# A minibinder against a Leptospira peptidase C39-like family protein

Target sequence: MQADHAGATPRDPSKQMVDDMLSTALGKGILNRNNHTSGGTELQTYDGNEMLNKEYGLTQHMLNKQEGLSFNDKKAAIQQAIQNGHIVNAGGTFNVAGVGAHRNAIVGYDSKGWIVFDPYGDANTKGYKGNGMFAHYEYGKFNLGGNQAYYVTKD

Starting binder, 63 residues: MDEEEEEAVEIMLRQQRRLEEGGVSFKRLTEEQARELARLNREVLPAGRPDAFPLLATAVLAR

This is the structural model for those sequences.
Amino acid sequence: MQADHAGATPRDPSKQMVDDMLSTALGKGILNRNNHTSGGTELQTYDGNEMLNKEYGLTQHMLNKQEGLSFNDKKAAIQQAIQNGHIVNAGGTFNVAGVGAHRNAIVGYDSKGWIVFDPYGDANTKGYKGNGMFAHYEYGKFNLGGNQAYYVTKD
Amino acid sequence: MDEEEEEAVEIMLRQQRRLEEGGVSFKRLTEEQARELARLNREVLPAGRPDAFPLLATAVLAR
Repeated sequence: MQADHAGATPRDPSKQMVDDMLSTALGKGILNRNNHTSGGTELQTYDGNEMLNKEYGLTQHMLNKQEGLSFNDKKAAIQQAIQNGHIVNAGGTFNVAGVGAHRNAIVGYDSKGWIVFDPYGDANTKGYKGNGMFAHYEYGKFNLGGNQAYYVTKD
Repeated sequence: MDEEEEEAVEIMLRQQRRLEEGGVSFKRLTEEQARELARLNREVLPAGRPDAFPLLATAVLAR
């Protein structure tokens, strides 16, 4: 099957992936219509992400637990996953331009920070503007990677 | 052919080459993976759900 090259694909092949996954989330009670309200958005939580990933035949692997790990331990776990060829979904607390808790896809790192895909833009810019693809966030900024980080594998 | 998608792919691949030349450790994207990510990024903007992108990206590129 051609889908074996890529990870998840739409469950309804007539939909784009974003519409398919959001529809699945609504149907499973993971998301509600007013997800701008506090506390109701499971797209930002590890558990909500895991529920959706399971619907697409994916196993979610936690890289950092909050208990007992230093920032350097959490950093090393994410770096290792990237070296192993994974993309890491990592939470942070940005507090920039009205954005608080926010997840990024971490795709790389260097000696100073993370290389991310941030669809909100580049958080280093005034007003969270610019192109956030391959944005660079220094270690320790925005607490990125300090909250539950994960990668997924096909079942 | 979608000209906006091709532009997004070109931008992503150019950024990747710059990072590779600088010795940055990251997941190397194939052209096909970059195309999937560019398509996803463009999908989340019209849907008003940029917060869904990290989940979608990790899911569609899972191994």

The binder meets the peptidase with three helices and the loops between them. Helix 1 lies against target I115, M133 and F134, and the loop after it forms backbone hydrogen bonds with target V107 and Y109. Helix 2 touches target M17, V18 and F117. Helix 3 covers a broad surface that includes target M21, I87, R103 and P119.

Every structure and outcome here is a computational prediction, with nothing measured at the bench. Each candidate is made from the best design so far, the incumbent, and compared with it. Mutations always refer to the binder.

## Helix 2 and the first loop

The first candidate carries E36N, at a helix 2 glutamate that only grazes target A6. Applied to this binder, the mutation is predicted to be roughly neutral for binding. The asparagine makes no lasting target contact, which suggests that the charge at this peripheral position matters little. The starting design remains the incumbent.

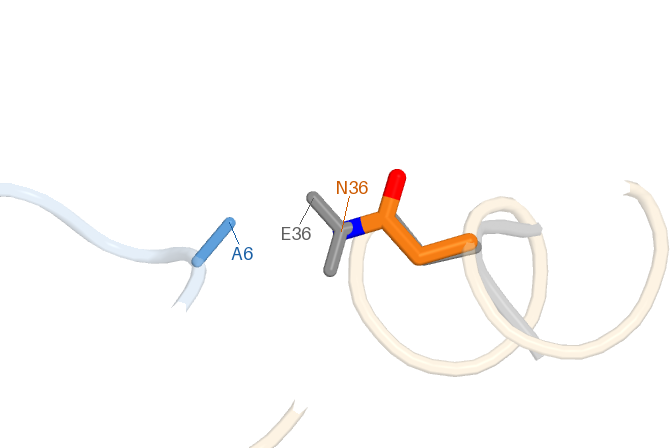
E36N near target A6, with the old side chain in gray, the new one in orange and target residues in blue. Throughout, dashed lines are the polar contacts of just the one model drawn; the discussion ignores those that don't recur across predictions.

K27E reverses the charge of a loop lysine that rests on target I87, hydrogen-bonds to the backbone of target G85 and pairs its own backbone with target V107. Introduced into the incumbent, it produces a large loss in predicted binding. The binder can no longer be placed reliably, so its new contacts are unknown. One plausible cause is that a carboxylate cannot donate a hydrogen bond to a backbone carbonyl as lysine can.

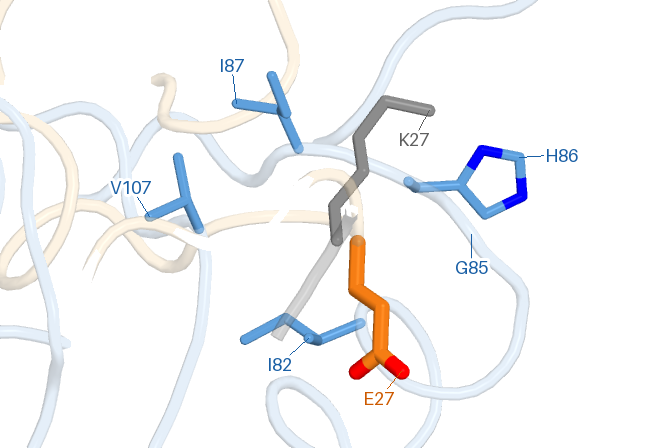
K27E laid onto the earlier design's pose, beside target G85, I87 and V107.

## Helix 1 and the surface around target F134

Q15R replaces a helix 1 glutamine that lies against target F134. With the incumbent as reference, predicted affinity increases. The arginine keeps that contact, packs against and hydrogen-bonds to target N131, and also bonds to the backbone of target N131 and M133. Binder Q16 and F26 now touch target F134 too. Arginine's reach and multiple donors probably let it satisfy acceptors that glutamine leaves unused. Q15R is carried forward.

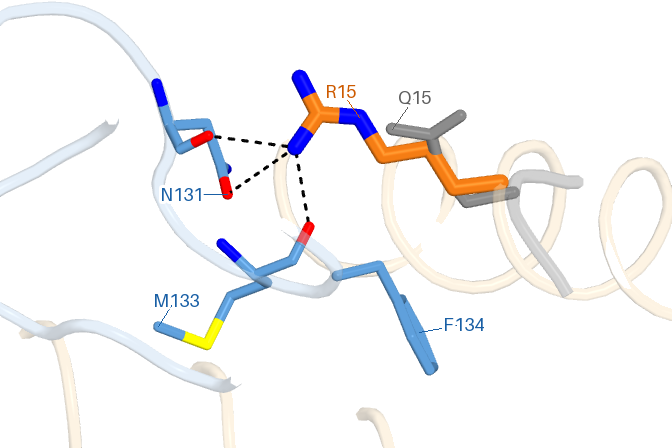
Q15R with target N131, M133 and F134.

R15F puts an aromatic ring in place of that arginine, which spans target N131, M133 and F134. This mutation is predicted to be strongly detrimental to binding. The phenylalanine touches only target F134, and binder Q16, F26 and L29 lose their contacts with that residue. Packing between rings apparently cannot replace the hydrogen bonds, so the arginine stays.

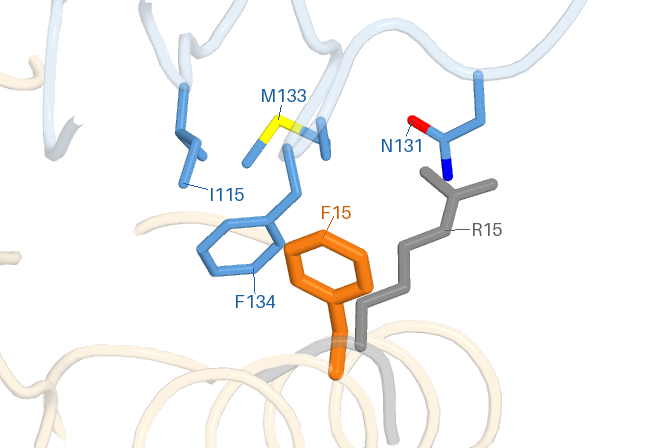
R15F with target I115, N131, M133 and F134.

L19I exchanges a helix 1 leucine, seated on target I115 and F134, for its isomer. The swap produces a large loss in modelled binding. Isoleucine reaches the same two partners, but the pose shifts, and binder L40, E43 and D51 lose packing contacts elsewhere. Branching closer to the backbone may change how the helix sits, with effects across the interface.

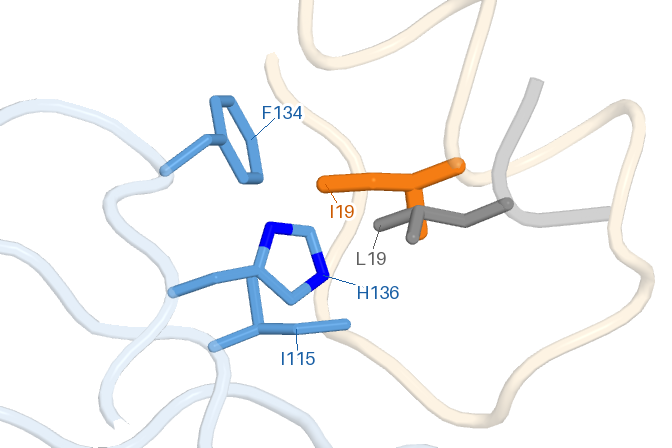
L19I with target I115, F134 and H136.

I11A trims a helix 1 isoleucine that just brushes target N131. Computed affinity decreases relative to the incumbent. The alanine has no steady partner on the target, and binder V60 leaves target M17, although binder P50 gains a contact with target P119. The larger side chain may help support the neighbouring turn, where binder R15 bonds to target N131.

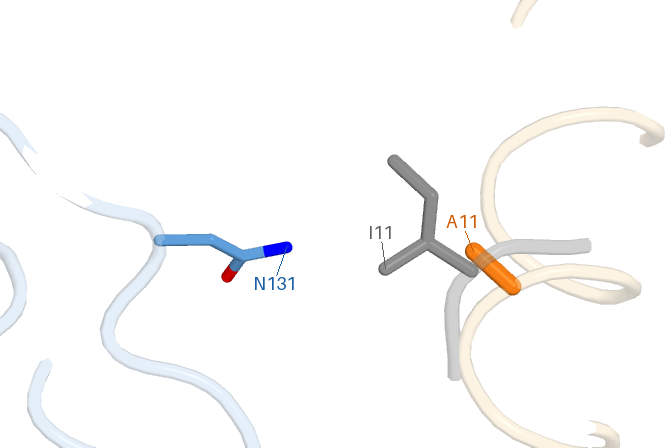
I11A beside target N131.

## Contacts across the helices and loops

The next candidate combines L40K, R49D and R63E. In the incumbent, the helix 2 leucine touches target M17, the loop arginine at 49 lies on target L22, and the terminal arginine pairs its backbone with target K154. Together the mutations are predicted to be strongly detrimental, and no reliable bound arrangement emerges. Putting a charge on a hydrophobic contact could be responsible, as could either charge reversal, but their effects cannot be separated.

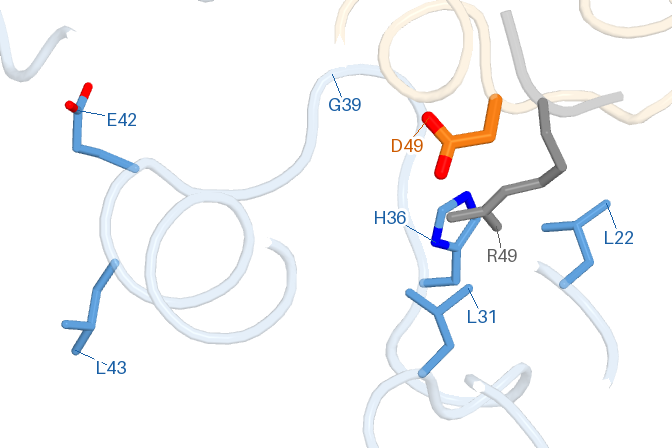
R49D with target L22, L31, H36, E42 and L43.

R15T shortens the helix 1 arginine that hydrogen-bonds to target N131 and M133. Introduced into the incumbent, it produces a loss in predicted binding. Threonine retains only the contact with target F134, as glutamine and phenylalanine do. All three fare worse than arginine, which supports the inference that its hydrogen bonds are what set it apart.

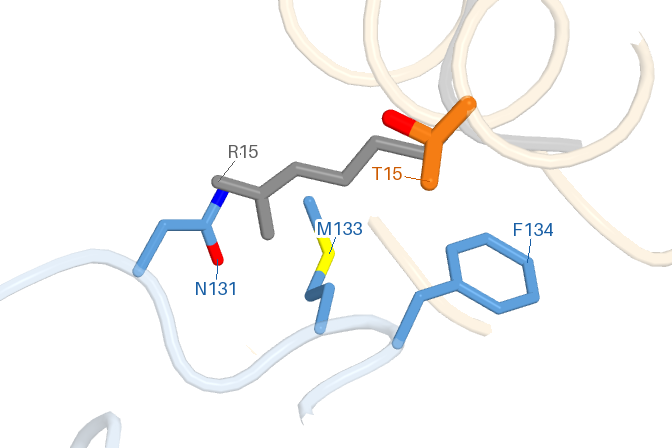
R15T with target N131, M133 and F134.

F26I, L37Y and R63Q arrive together. They alter a loop phenylalanine on target F134, a helix 2 leucine on target F117, and the terminal arginine paired with target K154. Predicted affinity decreases sharply. The isoleucine meets target I115 instead, the tyrosine stays on target F117, and the glutamine loses the backbone bond, only skimming the surface. Binder L40 and V44 also come away from target M17 and V18. The bulkier tyrosine might displace helix 2, though any of the mutations could contribute.

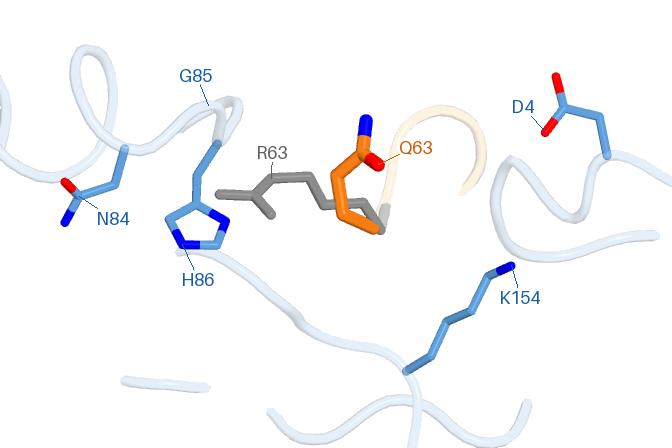
R63Q with target N84, G85 and K154.

F53M changes a helix 3 phenylalanine that nestles among target F117, P119 and M133. Applied to this binder, it is predicted to be detrimental. Methionine keeps target P119 and M133 but no longer reaches target F117. A flexible chain probably fills this hydrophobic patch less well than a broad, rigid ring.

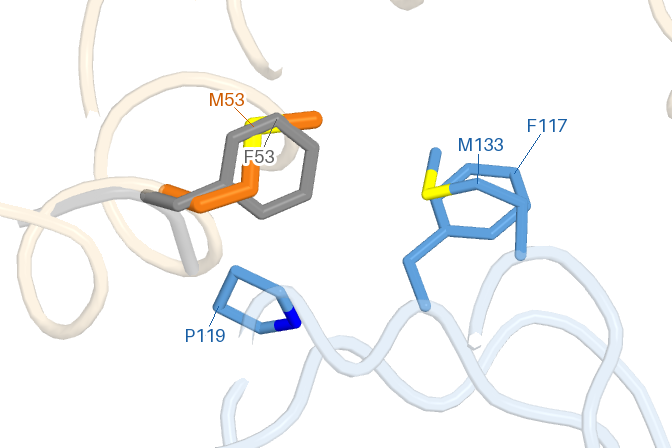
F53M with target F117, P119 and M133.

V24L adds a carbon to a first-loop valine in light contact with target Y109 and I115. The mutation produces a large loss in computed binding, leaving the binder without a dependable placement. Such faint contacts do not explain the size of the effect. Valine's compact, β-branched shape may help hold the loop in a conformation that can pair with the target.

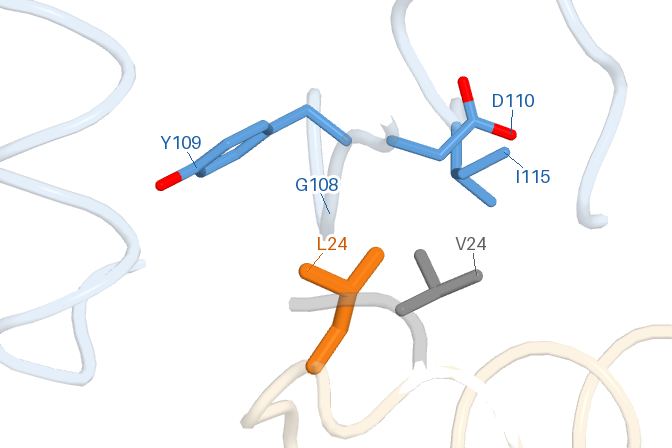
V24L with target G108, Y109, D110 and I115.

R15T returns alongside R49Y and L61N. The original residues, respectively, bond to target N131 and M133, lie on target L22, and pack from helix 3 against target I87. Against the incumbent, expected affinity falls steeply. The tyrosine spreads over target L22, L31 and H36, the asparagine remains on target I87, and the threonine again lacks the hydrogen bonds. R15T alone costs less, so the other mutations probably add to the damage, perhaps by placing a polar amide on a hydrophobic surface.

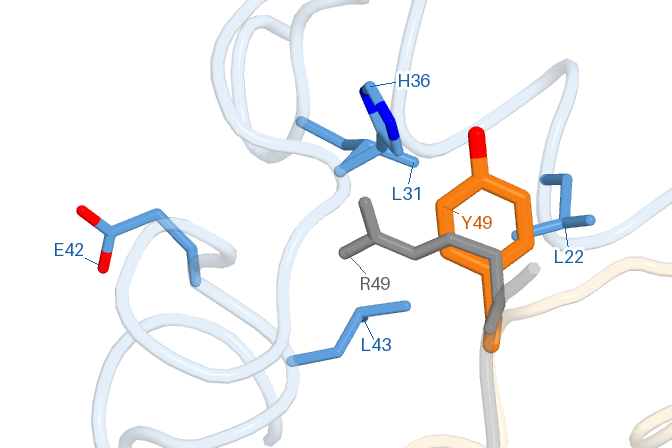
R49Y with target L22, L31 and H36.

P54E replaces a helix 3 proline that sits against target R103, N104 and P119. It is predicted to be strongly detrimental to binding. Glutamate keeps the same neighbours but forms no salt bridge with target R103, while binder L40 and E43 lose packing on target Q16, M17 and V18. Proline's rigidity near the start of the helix may matter more than a nearby opposite charge. The incumbent still differs from the start only by Q15R.

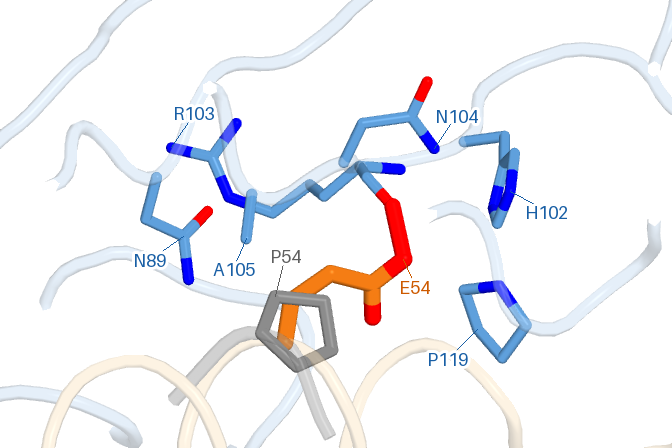
P54E with target R103, N104 and P119.

## Along the first loop into helix 2

S25P alters a loop serine that packs against target Y109 and shares a backbone hydrogen bond with it. Introduced into the incumbent, it produces a gain in predicted binding. Proline preserves both interactions, since its carbonyl can still accept a hydrogen bond. Elsewhere, binder L40 picks up target V18, and binder T58 trades target V152 for I87 and N89. With the local contacts unchanged, the likely benefit is a loop stiffened in its bound shape. S25P is carried forward.

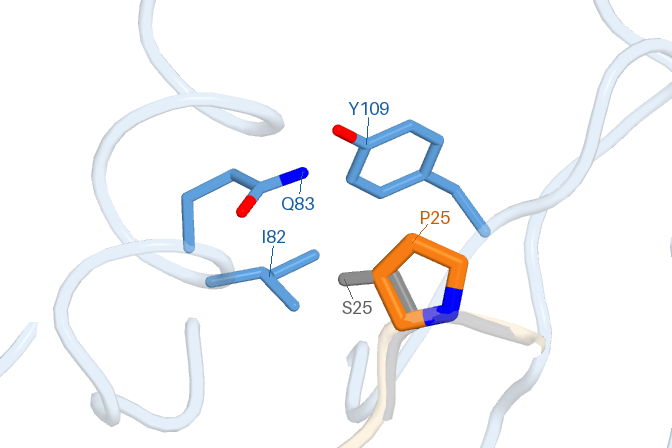
S25P with target I82, Q83 and Y109.

E32R, L37V and A47L all fall in helix 2, where the leucine touches target F117 and the glutamate and alanine have no regular target partner. Modelled affinity increases over the incumbent. The new arginine forms a salt bridge with target D4 and a hydrogen bond to the backbone of target H5. The valine keeps target F117, and the leucine at 47 only brushes target V18, D19 and L22. The charge pairing is an attractive explanation, but no candidate tests it alone. All three mutations are carried forward.

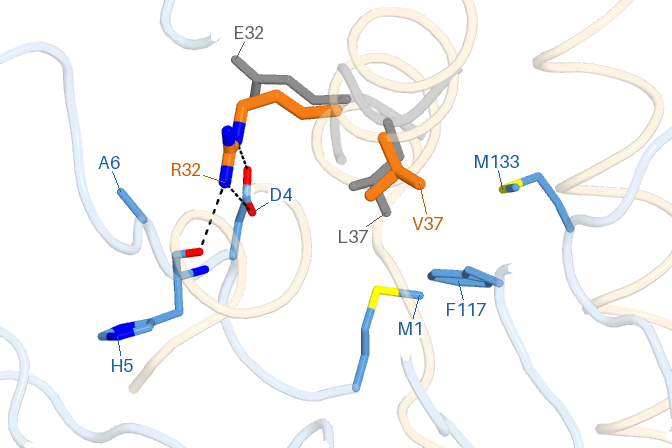
E32R and L37V with target D4, H5, F117 and M133.

E36Q removes the charge from a helix 2 glutamate that now has no persistent target contact. It is predicted to be about neutral for binding. The glutamine does not engage the target either, consistent with the earlier asparagine result, and the incumbent is kept.

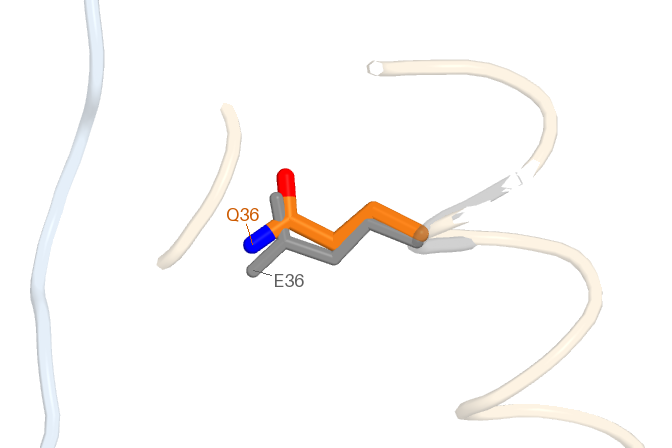
E36Q, with no target residue close enough to be drawn.

K27H replaces the loop lysine that rests on target I87 and pairs its backbone with target V107. It produces essentially no net change in predicted binding. Histidine keeps both interactions and adds a hydrogen bond to the backbone of target G85, while binder R63 loses its contacts with target N84 and G85. Histidine, like lysine, has a side chain that can donate a hydrogen bond, which may be why it is tolerated where glutamate is not. The incumbent stays as it is.

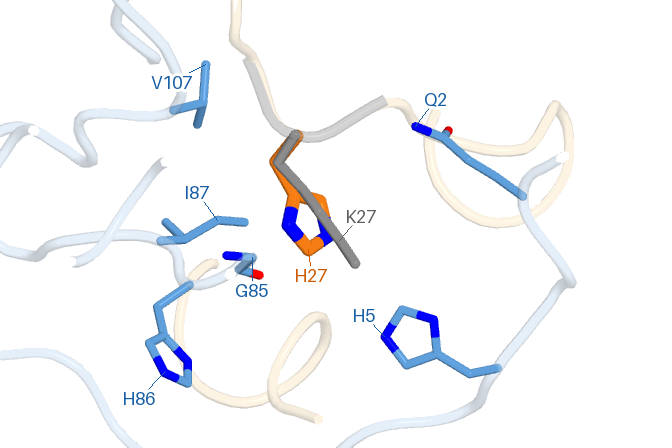
K27H with target G85, H86, I87 and V107.

## The whole interface

The best design overall carries Q15R, S25P, E32R, L37V and A47L. It is predicted to bind far better than the starting binder, and its interface is modelled with confidence.

Final binder: MDEEEEEAVEIMLRRQRRLEEGGVPFKRLTERQAREVARLNREVLPLGRPDAFPLLATAVLAR

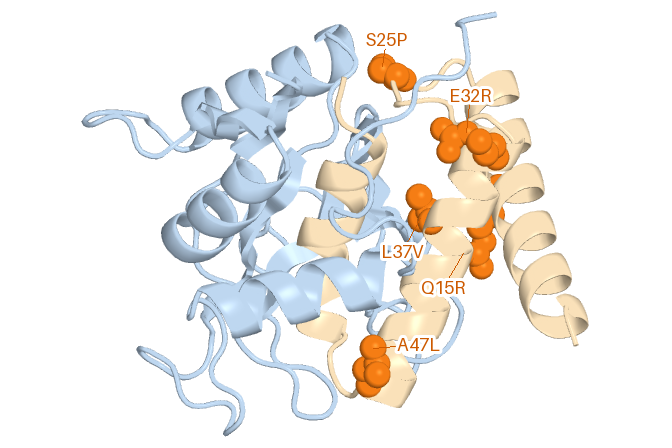
The final complex, with the target in pale blue, the binder in pale orange and the side chains that differ from the start as orange spheres.

On helix 1, the predictions favor arginine at binder position 15, long enough to donate hydrogen bonds to target N131 and M133 while lying on target F134. Around it they favor hydrophobic side chains of particular shapes: isoleucine over alanine at 11, leucine over isoleucine at 19, and, from helix 3, phenylalanine over methionine at 53 against target F117 and P119.

In the first loop, they favor keeping the backbone paired with target V107 and Y109, with valine at 24, proline at 25, and lysine or histidine at 27. Proline is also preferred to glutamate at 54. On helix 2, arginine at 32 facing target D4, valine at 37 and leucine at 47 are supported only as a set, while position 36 accepts either amide.

The predictions argue against acidic residues at binder positions 27 and 54, against giving up the hydrogen bonds at 15, and, as a group, against the charge changes at 40, 49 and 63. Even conservative hydrophobic swaps call for caution, since L19I and V24L each bring a large predicted loss.